# A nanobody against an Electrothrix peptidyl-prolyl cis-trans isomerase

A tyrosine on a β-strand, grouped with isoleucines and a leucine, marks the site this nanobody addresses on a peptidyl-prolyl cis-trans isomerase from Electrothrix. All structures and effects on binding described here come from computation, and none has been measured.

Target sequence: MKIVDGKTVIIDYTLSLKNGDVIETTTDDEPVTYIQGTGEIIDGLEQAVAGLEKGTKKDIILPINQAFGAHDPEALLEIPKTDLPPDSLVPETLIHANGPKGQTINGKVMEVKESTVLVDFNHPLAGQELYCAVHIVDVQ

Starting nanobody: QVQLVESGGGLVQPRGSLRLSCAASGFGFTLADYSWYRQAPGKEREMVSTIVGYEDGTNYSDSVKGRFTISRDNAKNTVYLHMNSLKPEDTAVYYCNALWQNRNPWGQGTQVTVSS

Computed backbone of the complex, before any changes:
Amino acid sequence: MKIVDGKTVIIDYTLSLKNGDVIETTTDDEPVTYIQGTGEIIDGLEQAVAGLEKGTKKDIILPINQAFGAHDPEALLEIPKTDLPPDSLVPETLIHANGPKGQTINGKVMEVKESTVLVDFNHPLAGQELYCAVHIVDVQ
Amino acid sequence: QVQLVESGGGLVQPRGSLRLSCAASGFGFTLADYSWYRQAPGKEREMVSTIVGYEDGTNYSDSVKGRFTISRDNAKNTVYLHMNSLKPEDTAVYYCNALWQNRNPWGQGTQVTVSS
């Protein structure tokens, strides 16, 4: 049975940065289950496992455009200091806000200016290649 | 689909402590942002605490700062809310919420009751 959209896929994996730092792994843990074509895993990984069968092992390089994407300059926003807690007016401080549905939206202070703060709302891994060693445990 | 299962709620005395757990399944546990929300009877759901993915920065609502601590155990795919110095006004259903790419799943909630 090949991996196609709508299949339940069970994988073991190790996800790492180019320098070898491990981000996440199923080593010594339960395998992960997902449904192909639903966006539950990184897009580049989902594309790379399409058509594979149970028992396949593959080493995958996820270029930036197939991982978390390039750093988006539109996600850098200037926020008035008066809209922020005073203890957040330091570079590298994390800013937390509520989104339209009440969910948390997170950003990082990049620069404190005279009346505003530059905050970066990109994913921390935007602009990074990723490396994934995957084992297709089952396809259902 | 990512599933979130809360546990650890119960009845506790004032100034007591309780630890809530949110067990997550699925790819990207370490990359997702996790939040605890609560909803008291007759009130709107409110944010309690957040832990951001990868960098593990945390934030707290003013009503819980200094009393509650959010943490994450990547080996167990579990997010915790450590609640200390509990007050009757902390009585609510507590919900776990995740933000992963364009997905925002909620848990079923766990009841915390602080006796008055």
């Amino acid at each position: 049975m090949k991996i196609v959209d709508g299949k339940t896929v069970i994988i073991d994996y190790t996800l790492s940065l180019k320098n070898g730092d491990v981000i996440e792994t199923t080593t010594d843990d339960e395998p992960v289950t997902y449904i192909q074509g639903t966006g539950e895993i990184i897009d580049g990984l989902e594309q790379a496992v399409a058509g594979l069968e149970k028992g396949t092992k593959k080493d995958i390089i996820l270029p930036i455009n197939q991982a978390f994407g390039a750093h988006d300059p539109e996600a850098l926003l200037e926020i008035p200091k008066t809209d922020l807690p005073p203890d957040s007016l330091v570079p590298e401080t994390l800013i937390h806000a509520n989104g339209p549905k009440g969910q948390t939206i997170n950003g990082k202070v990049m620069e404190v200016k005279e009346s505003t703060v530059l905050v970066d709302f990109n994913h921390p891994l935007a602009g990074q290649e990723l490396y994934c060693a995957v084992h297709i445990v089952d396809v259902q | 689909q990512v599933q979130l299962v809360e546990s650890g709620g119960g009845l506790v005395q004032p100034r007591g402590s309780l630890r809530l757990s949110c067990a997550a399944s699925g790819f990207g546990f370490t990359l997702a942002d996790y939040s605890w929300y609560r909803q008291a009877p007759g009130k709107e759901r409110e944010m309690v605490s957040t832990i951001v993915g990868y960098e593990d920065g945390t934030n707290y609502s003013d009503s819980v700062k200094g009393r509650f601590t959010i943490s994450r155990d990547n080996a167990k795919n579990t997010v915790y809310l450590h609640m200390n110095s509990l007050k009757p006004e902390d009585t609510a259903v507590y919900y776990c919420n995740a933000l992963w790419q364009n997905r925002n799943p909620w848990g079923q909630g766990t009841q915390v009751t602080v006796s008055s």

Numbering is sequential along each chain, not by an antibody scheme. Target residues are labelled as such, and all others belong to the nanobody. The tyrosine is target Y13, which meets F27 of CDR1. Each mutant is made from the running best, initially the starting design, and compared with it.

## The CDR3 margin

N104->M replaces an asparagine that only grazes target Q103. The change is predicted to be harmless but no improvement, and is not kept. Methionine makes equally little contact, which suggests a peripheral position, although T50 now rests against target N106.

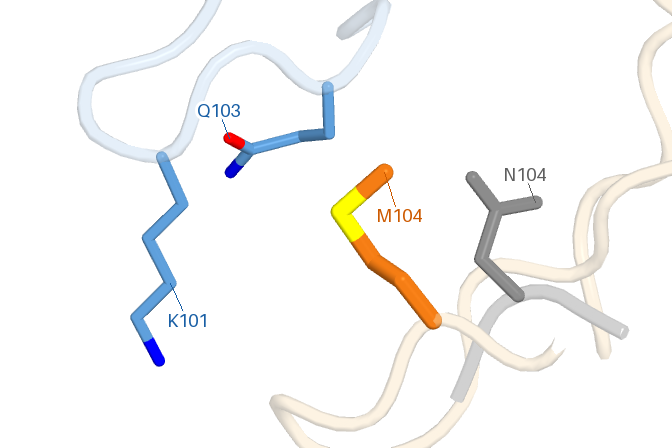
N104->M beside target K101 and Q103, with the old side chain gray, the new one orange and target residues blue. In every panel, a dashed line is a polar contact in that particular model; the text counts only contacts that most of the models share.

## CDR1 and the neighbouring sheet

F29->V + S35->P alters CDR1, where the F29 backbone hydrogen-bonds to target E24 and S35 brushes target T104. The result is a large predicted loss, and the pair is discarded. The mutant cannot be placed reliably on the target. Proline may disrupt its strand, or the loop may need phenylalanine's bulk, but the effects cannot be separated.

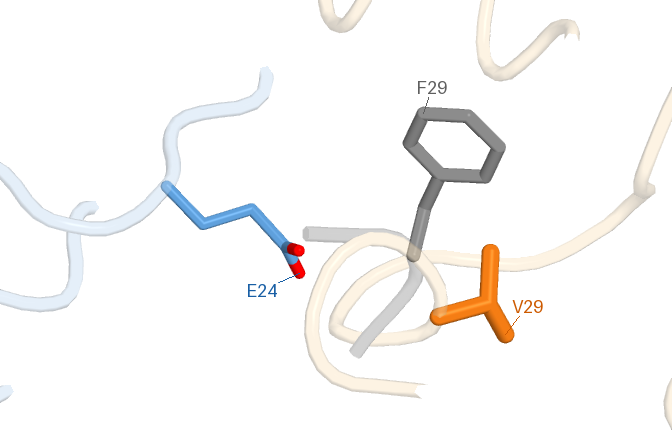
F29->V near target E24, with the mutant laid onto the earlier pose.

G28->R adds a long, charged side chain to a CDR1 glycine whose backbone bonds to target E24. It is expected to hurt, so glycine stays. Arginine lies against target V32, the backbone bond disappears, and F27 leaves target Y13, I42 and L45 while gaining target E40. Making room for a side chain appears to displace the neighbouring ring.

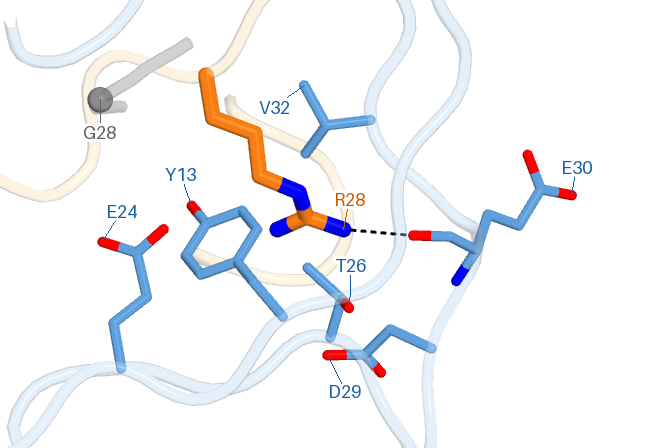
G28->R among target Y13, E24 and V32, with the old binder laid onto the new pose.

T50->I exchanges a CDR2 threonine in faint contact with target T104 and N106. This is predicted to weaken binding and is dropped. No dependable pose emerges, so contacts cannot explain the result, though a larger nonpolar group may suit those polar neighbours poorly.

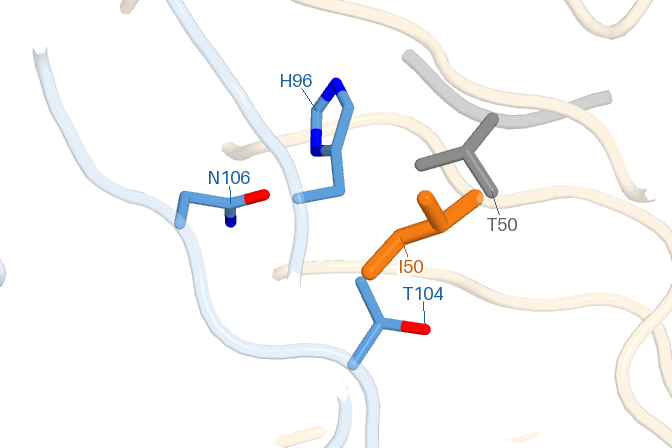
T50->I near target H96, T104 and N106.

## The acidic residues facing CDR1 and CDR3

T30->V + Q101->K changes both loops. T30 hydrogen-bonds to target E24 and the backbone of target I23, while Q101 skims target G39, I41 and I42. The pair is predicted to strengthen binding and becomes the running best.

V30 trades the hydroxyl's bonds for packing against target I23 and E24, keeping its backbone bond to the latter. K101 hydrogen-bonds to the backbone of target G39 and I41 and forms a salt bridge with target D43. An ammonium group suits carbonyls beside a carboxylate, which could explain the gain, but neither replacement is tested alone.

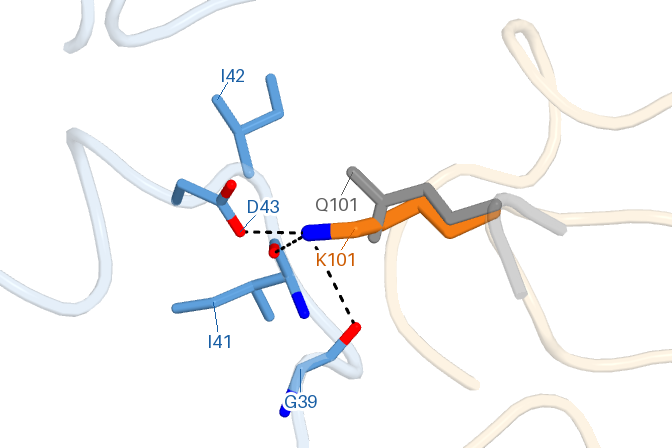
Q101->K with target G39, I41, I42 and D43.

R103->T shortens a CDR3 arginine that bonds to the backbone of target T38 and leans on target E40. Predicted binding is essentially unchanged, and arginine remains. Threonine has no lasting target contact, while K101 gains packing on target I41. Either the arginine contributes little or this adjustment compensates.

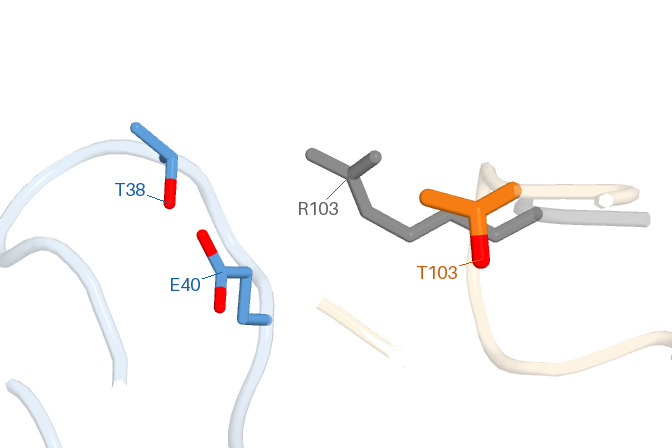
R103->T beside target T38 and E40.

## The glycines of CDR2 and CDR1

G53->A adds a methyl group in CDR2, where glycine scarcely reaches target P124. This brings a predicted gain and is carried forward. Alanine settles against target H123. In CDR1, L31 exchanges target I23 for target L15 and I42 and gains a backbone hydrogen bond to target H123. The methyl probably fills a small gap and helps seat the adjacent loop.

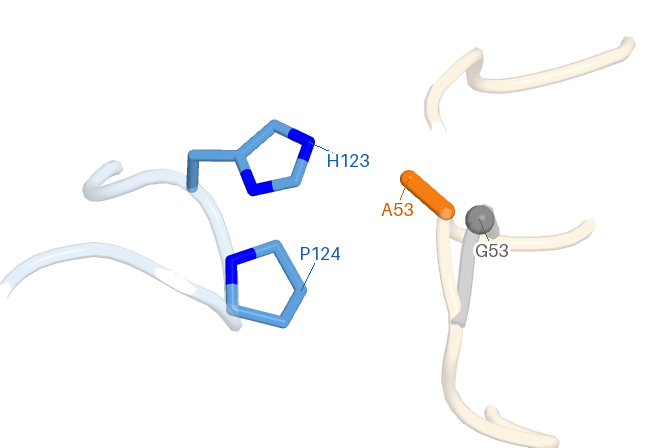
G53->A beside target H123 and P124.

G28->L puts a branched hydrocarbon on the glycine whose backbone now bonds to both target Y13 and E24. It is predicted to diminish binding sharply and is rejected. The mutant has no trustworthy pose. Since charged and nonpolar replacements both fare poorly, the position probably depends on glycine's small size or backbone freedom.

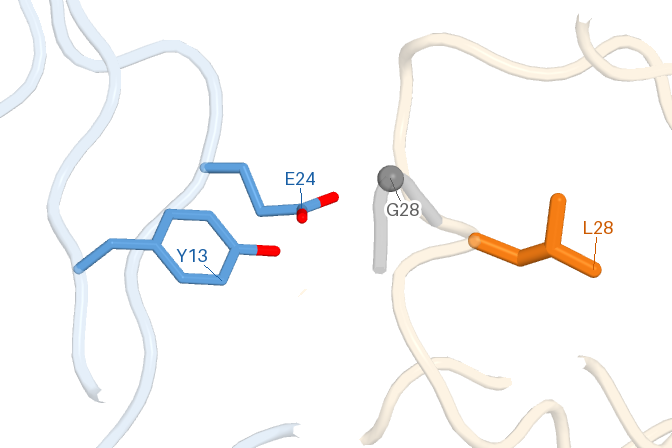
G28->L near target Y13 and E24, with the mutant laid onto the earlier pose.

## The strands bearing target H96 and T104

N59->D gives a negative charge to a CDR2 residue that touches target L94 and hydrogen-bonds to its backbone and to target H96. The replacement is expected to help and joins the running best. Aspartate packs against target L94 and I95 and bonds to both the backbone and side chain of target H96. Framework M47 gains target T104, while V30 loses target I23. A carboxylate, accepting hydrogen bonds at both oxygens, may match this strand better than an amide does.

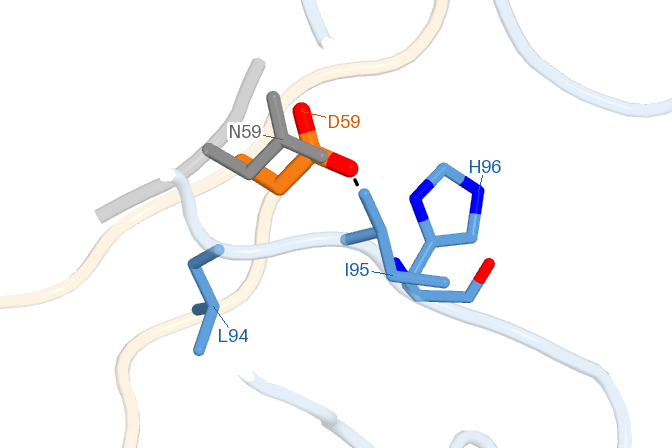
N59->D with target L94, I95 and H96.

S35->D introduces a carboxylate where serine lightly touches target T104. It is predicted to be harmful, and serine is retained. Aspartate makes fuller contact with target T104, but M47 loses that residue and L99 loses target Q103. The new contact seems to come at its neighbours' expense, perhaps with a further cost for partly burying a charge.

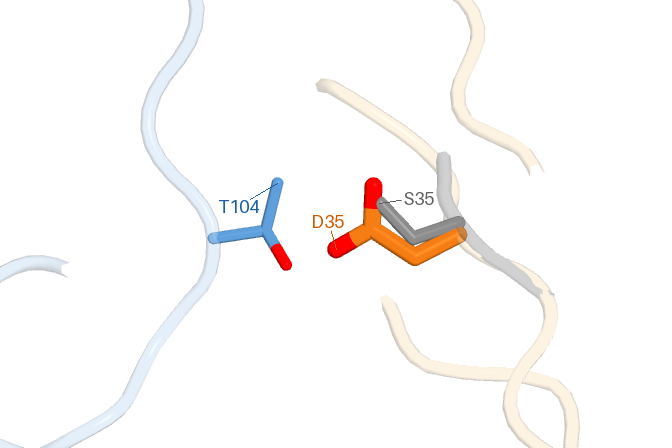
S35->D beside target T104.

D59->I replaces the aspartate that lies along target L94 and I95 and bonds to target H96. A predicted loss follows, so aspartate stays. Isoleucine touches the same residues without hydrogen bonding, and Y37, M47 and T50 lose interactions with target T104. Polar bonds at position 59 may align this face in a way that packing alone cannot.

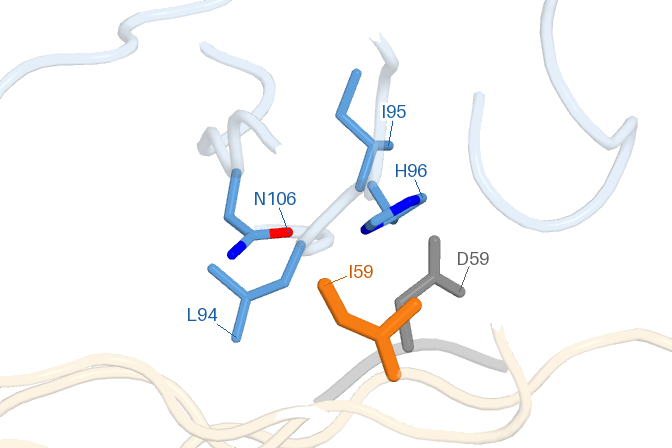
D59->I with target L94, I95, H96 and N106.

A53->P + D59->W changes the alanine on target H123 together with the aspartate bonded to target H96. The pair is predicted to weaken binding greatly and is set aside. Proline meets target P124 instead, and tryptophan covers target L94 and H96 without the hydrogen bonds. G28 loses its bond to target Y13, Y37 and T50 lose interactions with target T104, and D62 approaches the like-charged target D87. The whole binder probably shifts, though either replacement could be responsible.

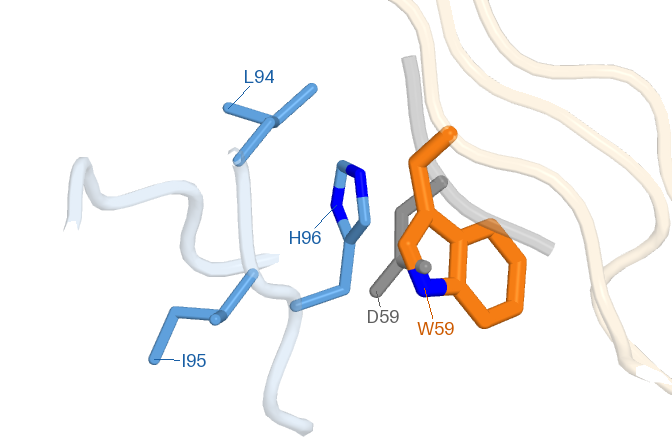
D59->W beside target L94, I95 and H96.

## The surface around target P124 and N106

Y54->M replaces a CDR2 tyrosine resting on target I23, P124 and L125. It is expected to hurt and is not adopted. Methionine reaches the same residues, but V52 and E55 lose contact with target P124 as A53 gains it. A flat, rigid ring may support the loop better than a flexible chain.

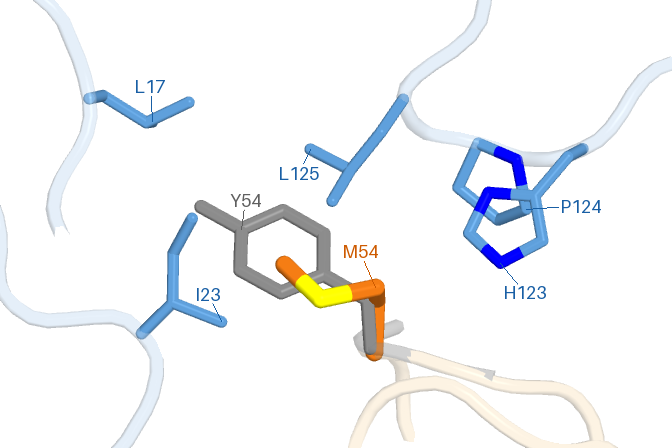
Y54->M among target I23, H123, P124 and L125.

V52->L + T58->I enlarges two CDR2 residues: V52 sits against target L94 and P124, and T58 just reaches target L94. The predicted loss is large, and neither is kept. L52 retains target L94 but swaps target P124 for N106, while I58 stays marginal. Despite new contacts elsewhere, Y37, M47 and T50 lose interactions with target T104. Extra bulk may lever the surfaces apart, although neither replacement is isolated.

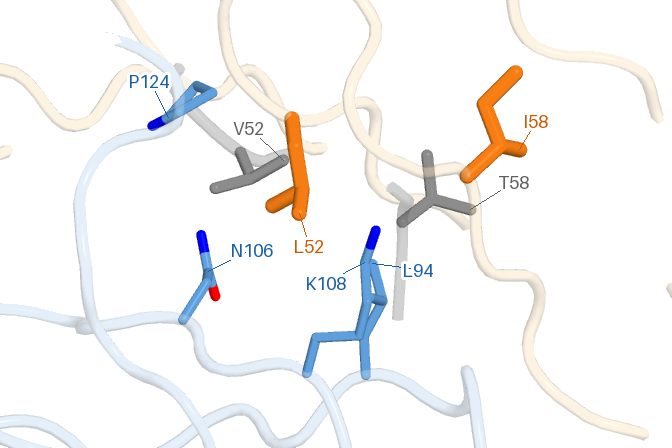
V52->L + T58->I with target L94, N106, K108 and P124.

D33->T changes a CDR1 aspartate that hydrogen-bonds to target N106. It is predicted to be very harmful, leaving the running best unchanged. Threonine hardly reaches target N106. T50 also loses its bond there and its packing on target T104, and L99 parts from target Q103. The aspartate likely organizes a polar network that threonine's hydroxyl cannot sustain.

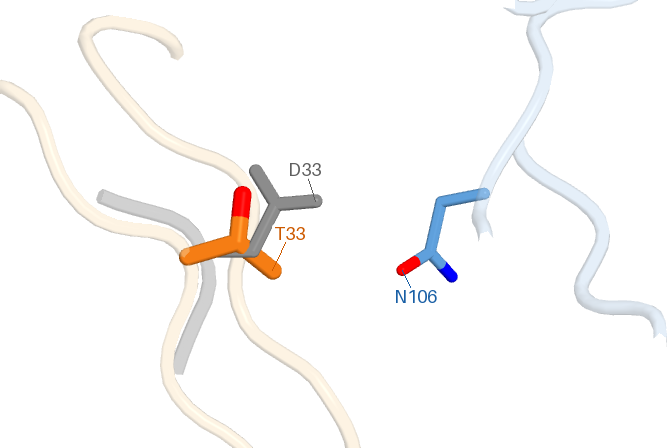
D33->T beside target N106.

## The hydrophobic patch at target Y13

F27->W + G28->T enlarges adjacent CDR1 residues. F27 nestles among target Y13, I41, I42 and L45, and the G28 backbone bonds to target Y13 and E24. The pair is expected to hurt severely and is discarded. Both new residues make only glancing contacts, and the backbone bonds vanish. Tryptophan may be too large, but the earlier glycine mutants suggest that losing G28 could be enough.

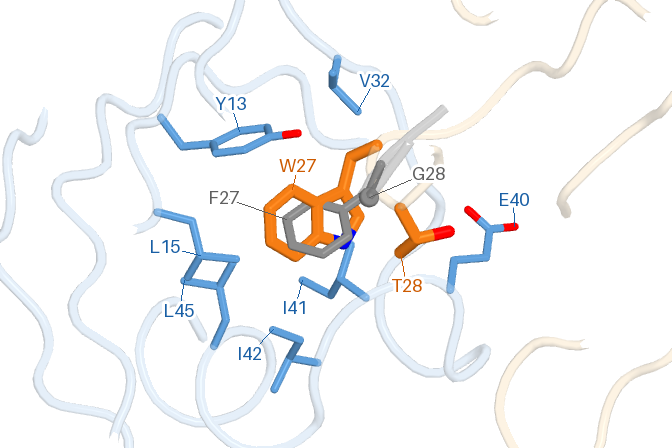
F27->W + G28->T among target Y13, V32, E40, I41, I42 and L45.

F27->L substitutes a smaller aliphatic group for the ring in that same patch. It is predicted to diminish binding, so phenylalanine stays. Leucine keeps target Y13 and I41 but touches target I11 and V32 in place of I42 and L45. K101 loses its bond to the target I41 backbone, while R103 gains one to that of target G39. Hydrophobicity alone seems insufficient without the ring's shape and reach.

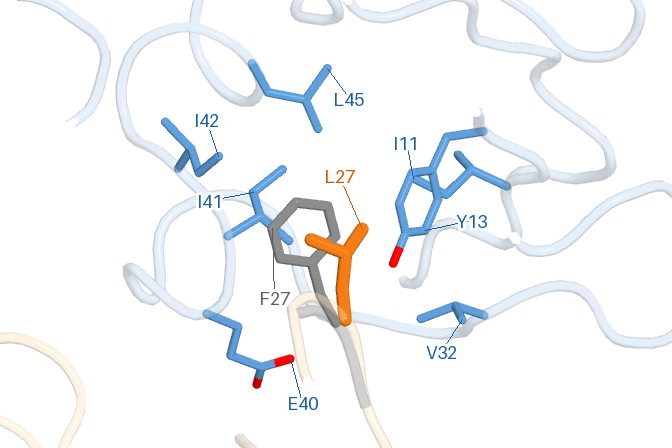
F27->L among target I11, Y13, V32, I41, I42 and L45.

## The strand at target Q103

S35->Q + L99->R replaces the serine that grazes target T104 and a CDR3 leucine lying against target Q103. The pair is predicted to be neutral and is not carried forward. Glutamine packs against target T104 as T50 loses that contact, and arginine keeps target Q103. Both positions may tolerate longer polar side chains, unless opposing effects cancel.

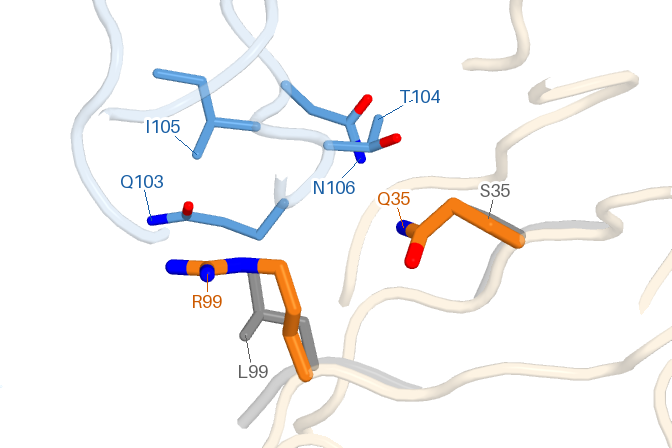
S35->Q + L99->R with target Q103, T104, I105 and N106.

## The whole interface

The best design carries T30->V + G53->A + N59->D + Q101->K. Together these are predicted to boost binding greatly over the start, and the interface is modelled with confidence.

Final nanobody: QVQLVESGGGLVQPRGSLRLSCAASGFGFVLADYSWYRQAPGKEREMVSTIVAYEDGTDYSDSVKGRFTISRDNAKNTVYLHMNSLKPEDTAVYYCNALWKNRNPWGQGTQVTVSS

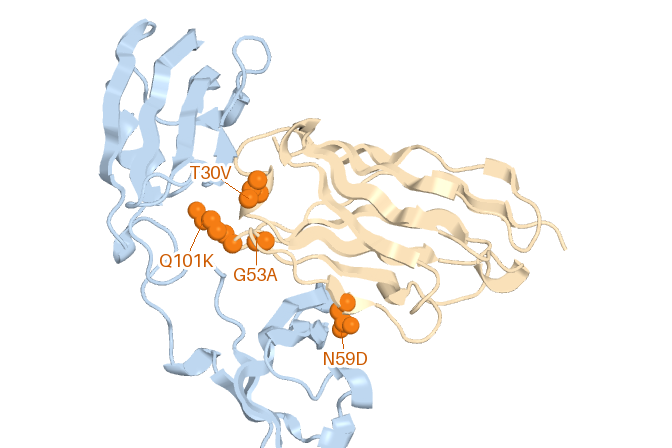
The final complex, with the target pale blue, the binder pale orange and side chains that differ from the start as orange spheres.

The predictions favor a CDR1 with phenylalanine at 27 against target Y13, I41, I42 and L45, followed by glycine at 28 and a backbone that hydrogen-bonds to target E24. L31 extends this hydrophobic contact. At target H123 to L125, they favor a small alanine at 53 and an aromatic ring at 54, with V52 retained alongside.

The preferred polar groups have specific partners: aspartate at 33 for target N106, and aspartate at 59 for target H96. Lysine at 101, favored together with valine at 30, meets target D43 and the nearby backbone. Positions 103 and 104 appear more permissive.

The models argue against side chains at 28, losing the rings at 27 or 54, isoleucine at 50 or 59, and aspartate at 35. Prolines at 35 or 53 and added bulk at 27, 52 or 58 are suspect, though seen only in pairs. Several disfavored mutants add a local contact while loosening those around target T104, so the predictions favor replacements that leave their neighbours well seated.